Q: The target is riboflavin kinase from the Parcubacteria group: MGIITIVGKLKSGRRIGRTIGFPTLNIPVSRVIKKDQWGVYFSLLKINGRIYPALTHLGPPKTFKLGRATCESYLLYFREKSPIIEVKKTLLLKLREIKNFPSIKELKKQIRQDVKAAKHFFGL

The starting minibinder is: MTLEEQQKELLEDMKQFAKELKGKGPGFGKINLPKIFEKLAKSTEDPEEKKALEKMKKIAEKAQ

All structures and binding effects here are computed, not measured.

In the binder's first helix, Q6 grazes target M1 and L21 rests on target Y77 and L124. In its third, E49 hydrogen-bonds to target G2's backbone. Could Q6M, L21F and E49A cost the binder some grip?

A: No, the predicted grip tightens, making this the current lead. F21 adds target P53 and A49 meets target M1, though some binder loop contacts disappear. The larger ring plausibly fills its hydrophobic patch better, but no swap is isolated.

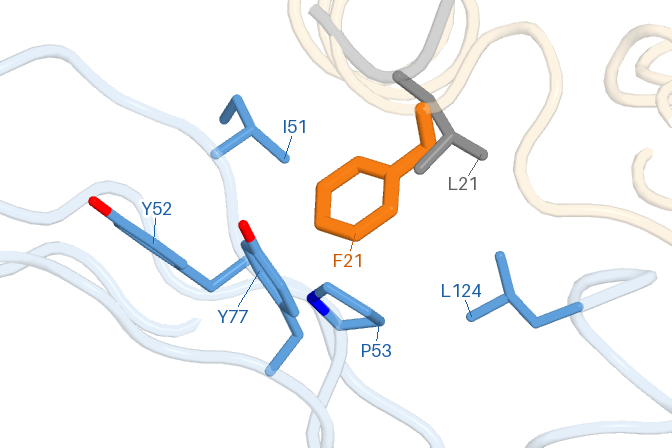
L21F beside target I51, Y52, P53, Y77 and L124, with the old side chain gray, the new orange and the target blue. Throughout, dashed lines are the polar contacts of just the one model drawn; the text follows the consensus of the predictions, so the two can differ.

Q: Binder M14, in the first helix, touches target L44, while Q7 and M56 lack steady contacts. Tell me what Q7M, M14L and M56Q do to affinity.

A: They lower predicted affinity sharply. L14 still meets target L44, but binder F17 and L40 lose target L124 and F121 respectively. Polar glutamine at 56 may disturb the binder's own packing.

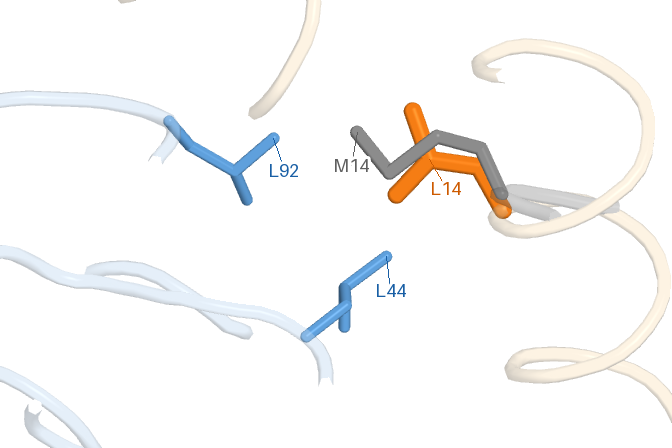
M14L beside target L44 and L92.

Q: Binder A49 lies against target M1. Can A49E with M56Q, both in the third helix, out-bind the current lead?

A: No, it is predicted to fall far short. E49 only brushes target G2 and I3, and F17 again loses target L124. Suspicion falls on M56Q, common to both rounds.

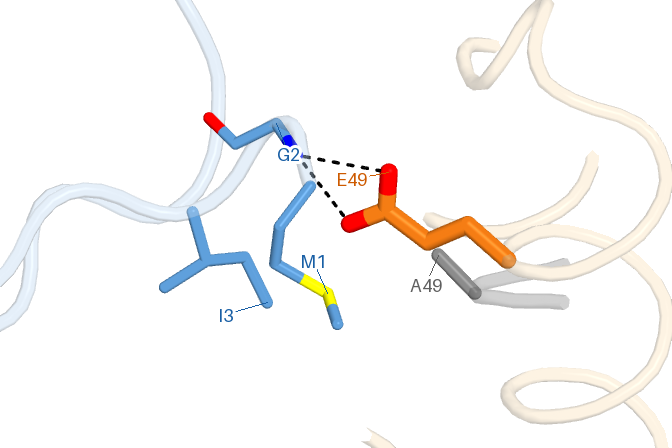
A49E beside target M1, G2 and I3.

Q: Binder E20 touches target R50 and hydrogen-bonds to target I51's backbone, F21 covers the target's P53 patch, and loop residue I31 skims the target's tail. Could E20K, F21Y and I31L cost some grip?

A: Yes, the modelled grip loosens greatly. No reliable pose emerges, so contacts cannot explain it, though lysine might repel target R50.

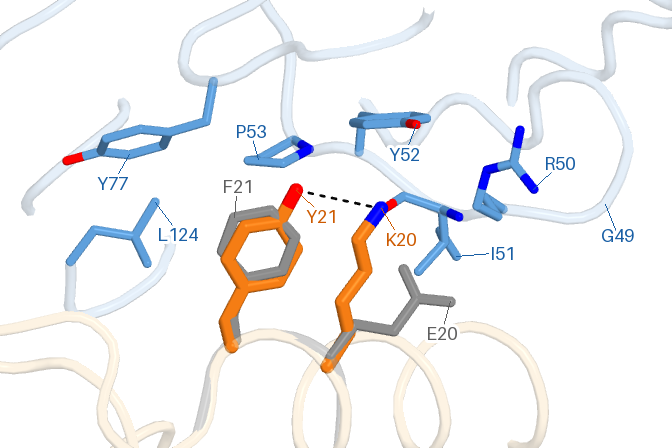
F21Y and E20K near target R50, I51, P53 and Y77.

Q: Binder F17 nestles among target L44, I51, P53, F122 and L124, and second-helix L40 meets target L92 and F121. What do F17Y and L40F do to affinity?

A: Predicted affinity drops steeply, and the binder's placement becomes uncertain. Burying a hydroxyl among greasy residues could be costly, as could crowding in another ring.

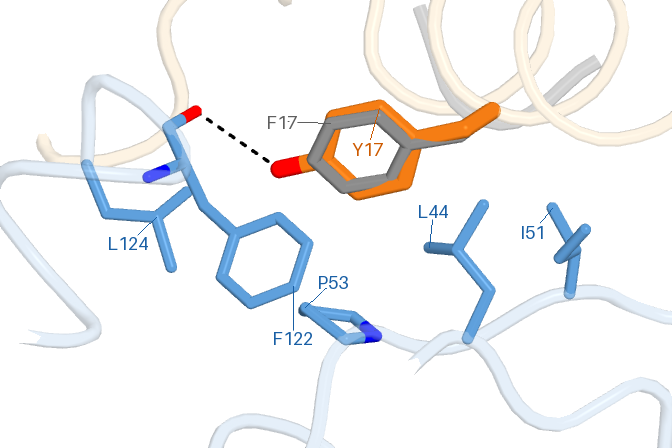
F17Y amid target L44, I51, P53, F122 and L124.

Q: The binder's own M1 and Q7 have no steady target partners. Can M1Q with Q7M out-bind the current lead?

A: Yes, in the prediction it can, and it becomes the lead. Q1 stays uninvolved, M7 settles on target M1, and binder M14 gains target L92. Methionine probably extends the first helix's hydrophobic face, though M1Q may contribute.

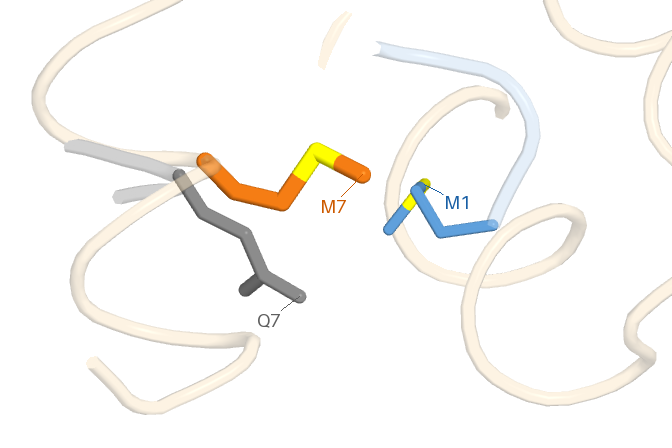
Q7M beside target M1.

Q: Binder loop residue G23 has no lasting contact, and A49 touches target M1. Could G23A and A49E weaken the grip?

A: No, the predicted grip stays about the same, so the lead stands. E49 only grazes the target and binder E9 loses its salt bridge to target K88, but binder K39 gains hydrogen bonds to the target's backbone, perhaps compensating. This further implicates M56Q in the earlier losses.

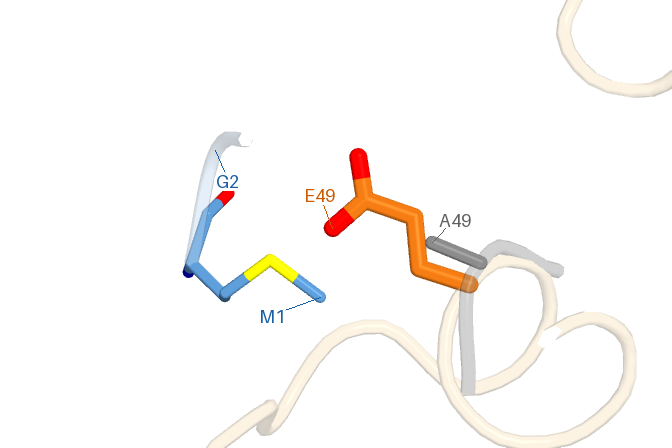
A49E beside target M1 and G2.

Q: In the first helix, L10 skims target I3, T90 and L92, D13 forms salt bridges with target K46 and K88, and F21 covers target P53. Tell me what L10F, D13E and F21L do to affinity.

A: They lower computed affinity greatly, leaving no trustworthy pose. Glutamate keeps the charge but may overreach, while F10 could crowd the interface and L21 gives up the ring. These effects cannot be separated.

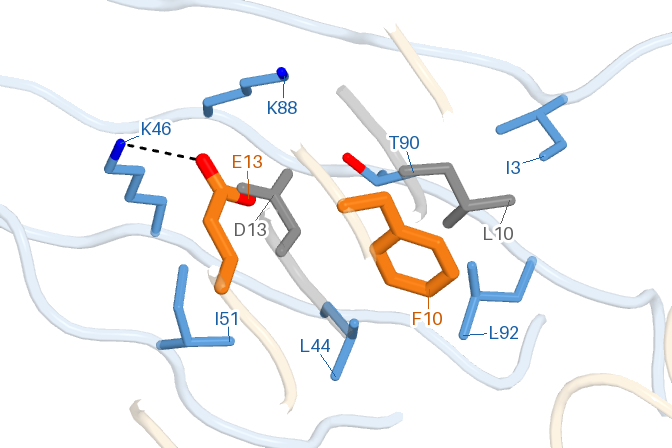
D13E and L10F near target I3, K46, K88, T90 and L92.

Q: Binder M6 touches target M1, loop residue D46 brushes it, and second-helix K39 leans on target F121. Can M6K, K39A and D46N out-bind the current lead?

A: No, the variant falls far short in the model. K6 and N46 lose touch, and A39 hardly reaches target F121. Lost nonpolar packing at either site could be responsible.

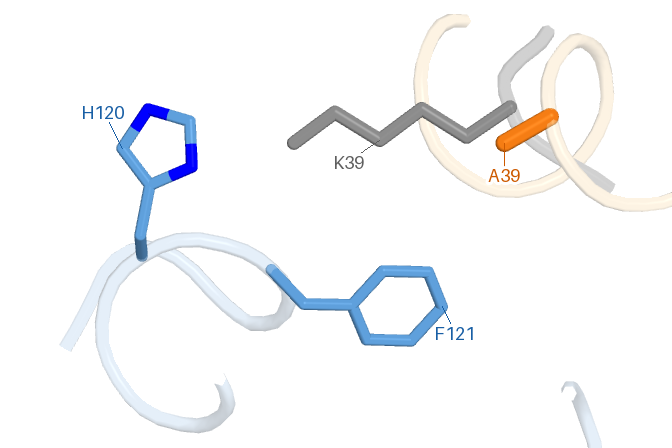
K39A beside target H120 and F121.

Q: In the second helix, I36 contacts target F121 and F122, and K39 shares F121. Could I36W and K39S cost some grip?

A: Yes, the predicted grip loosens greatly. W36 trades target F122 for L92, while S39 and L40 lose target F121. Tryptophan may be too bulky, or serine too short.

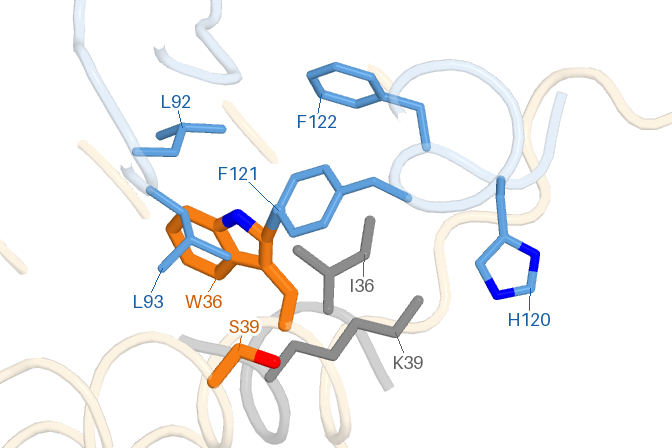
I36W and K39S near target L92, L93, F121 and F122.

Q: Binder L3, early in the first helix, touches target M1, and M14 touches target L44 and L92. What do L3I and M14L do to affinity?

A: They leave predicted affinity about unchanged, and the lead stays. I3 keeps target M1, and L14 keeps only target L44. Similar hydrophobic residues seem tolerable, so M14L alone is unlikely to explain round two.

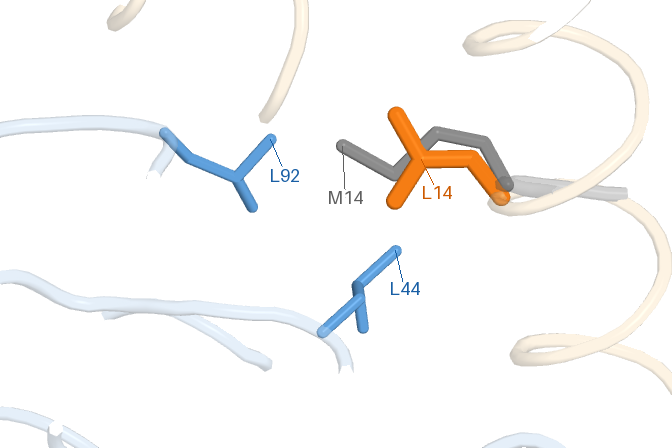
M14L beside target L44 and L92.

Q: Binder M7 rests on target M1, D46 grazes it, and K39 meets target F121. Can M7L, K39S and D46I out-bind the current lead?

A: No, predicted binding is far weaker. L7 and I46 make only glancing contact, and S39 and L40 lose target F121. Every round shortening K39 fares badly, suggesting its long carbon chain matters, although it never changes alone.

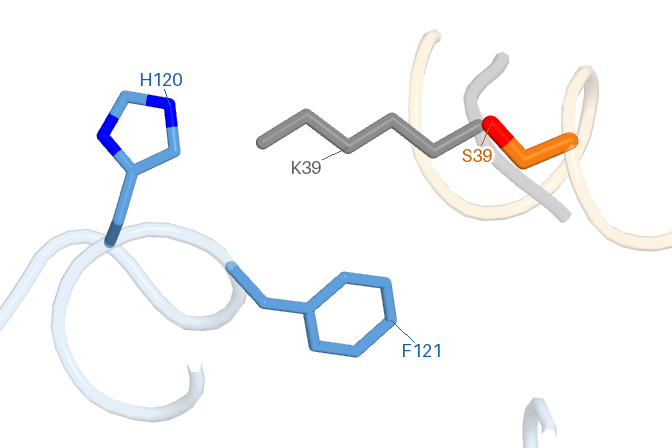
K39S beside target H120 and F121.

Q: Binder D13 pairs with target K46 and K88, and loop residue P26 touches target L124. Could D13G and P26L cost some grip?

A: Yes, much of the predicted grip goes. The pose shifts, D13's salt bridges vanish, and L26 moves to target Y77. Losing the charge is a likely cause, and glycine may also destabilize the helix.

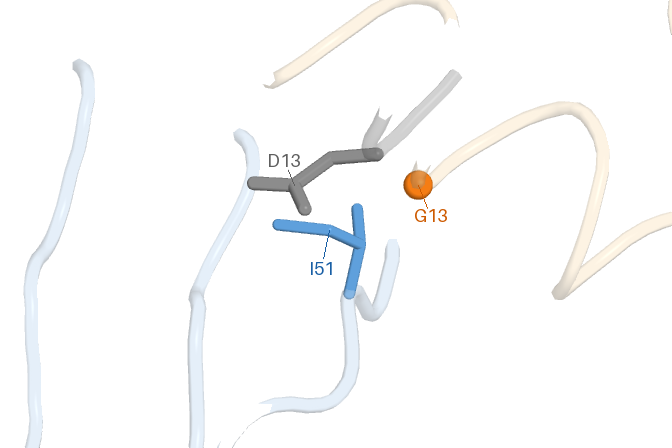
D13G near target I51, with the old binder laid onto the new pose.

Q: Binder E20 hydrogen-bonds to target I51's backbone, and A49 touches target M1. Tell me what E20P and A49E do to affinity.

A: They lower expected affinity sharply. E49 bonds to target M1's backbone, but P20 has no steady partner, the binder shifts, and F21 loses target P53. Since A49E is tolerated in round seven, helix-breaking proline is the likelier cause.

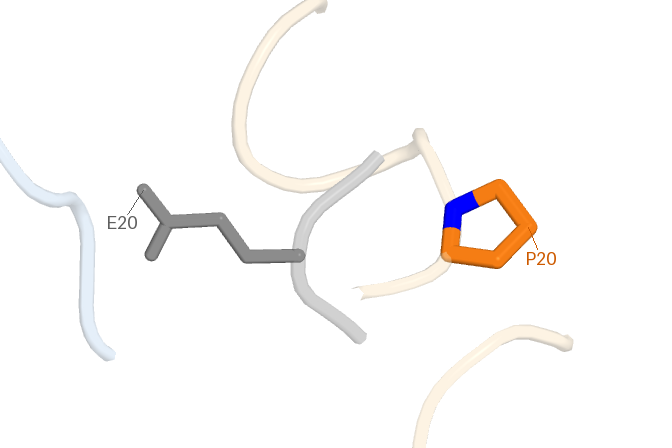
E20P, with the old binder laid onto the new pose and no target residue near enough to draw.

Q: Binder F21 covers target P53, Y77 and L124, L40 meets target L92 and F121, and third-helix L53 brushes target I3. Can F21W, L40M and L53M out-bind the current lead?

A: No, the prediction is roughly a tie, and the lead stays. W21 adds target Y52 and a hydrogen bond to target I51's backbone, and M53 settles against target I3, but M40 lacks target F121. Gains and losses may cancel.

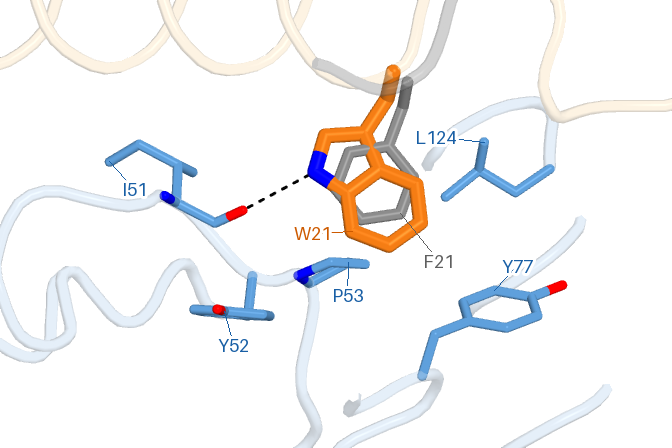
F21W beside target I51, Y52, P53, Y77 and L124.

Q: With binder F21 and L53 placed as before, second-helix S43 skims target L93. Could F21Y, S43A and L53Y cost some grip?

A: No, the modelled grip stays much as before, and the swaps are not kept. Y21 hydrogen-bonds to target I51's backbone, A43 meets target L93, and Y53 meets target I3. Why these contacts bring no gain is unclear, but tolerance of tyrosine points toward E20K or I31L in round four.

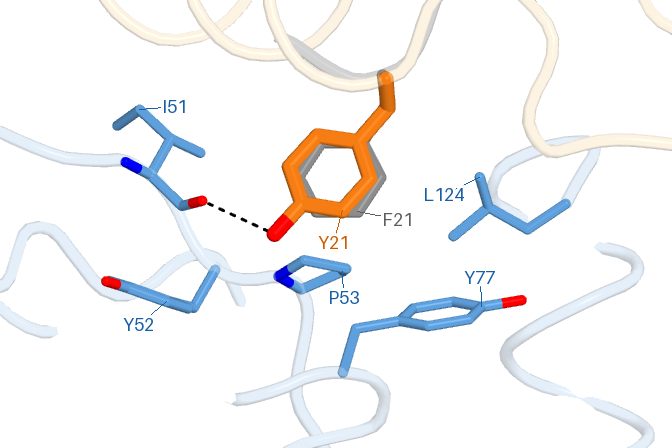
F21Y beside target I51, Y52, P53, Y77 and L124.

Q: Which design is best overall?

A: The round-six lead, carrying M1Q, Q6M, Q7M, L21F and E49A, is predicted to bind far better than the start: QTLEEMMKELLEDMKQFAKEFKGKGPGFGKINLPKIFEKLAKSTEDPEAKKALEKMKKIAEKAQ

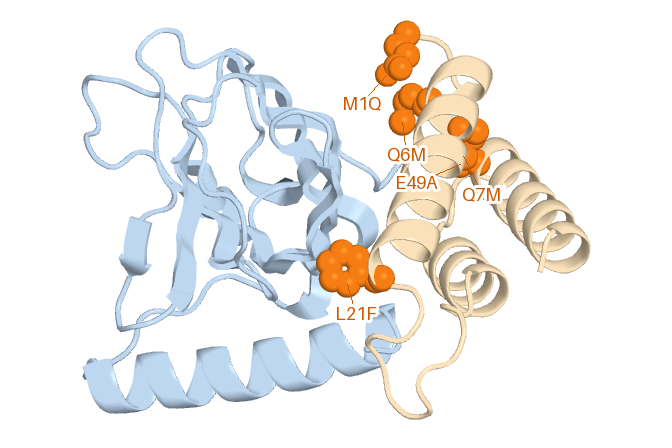
The final complex, with the target pale blue, the binder pale orange and the changed side chains as orange spheres.

Q: What does this target want from a binder?

A: The predictions favor a hydrophobic first-helix face, with phenylalanine at 17, an aromatic ring at 21, methionine or leucine at 14, and methionines at 6 and 7 against target M1. Alongside it, they favor aspartate at 13 for target K46 and K88, and glutamate at 20 beside target I51. In the second helix, they favor I36, a long K39 and leucine or methionine at 40, near target F121 and L92.

The swaps come in groups, so individual blame is inferred. Still, the predictions argue against glycine at 13, proline or lysine at 20, a hydroxyl on F17, bulky rings at 36 or 40, short side chains at 39 and glutamine at 56.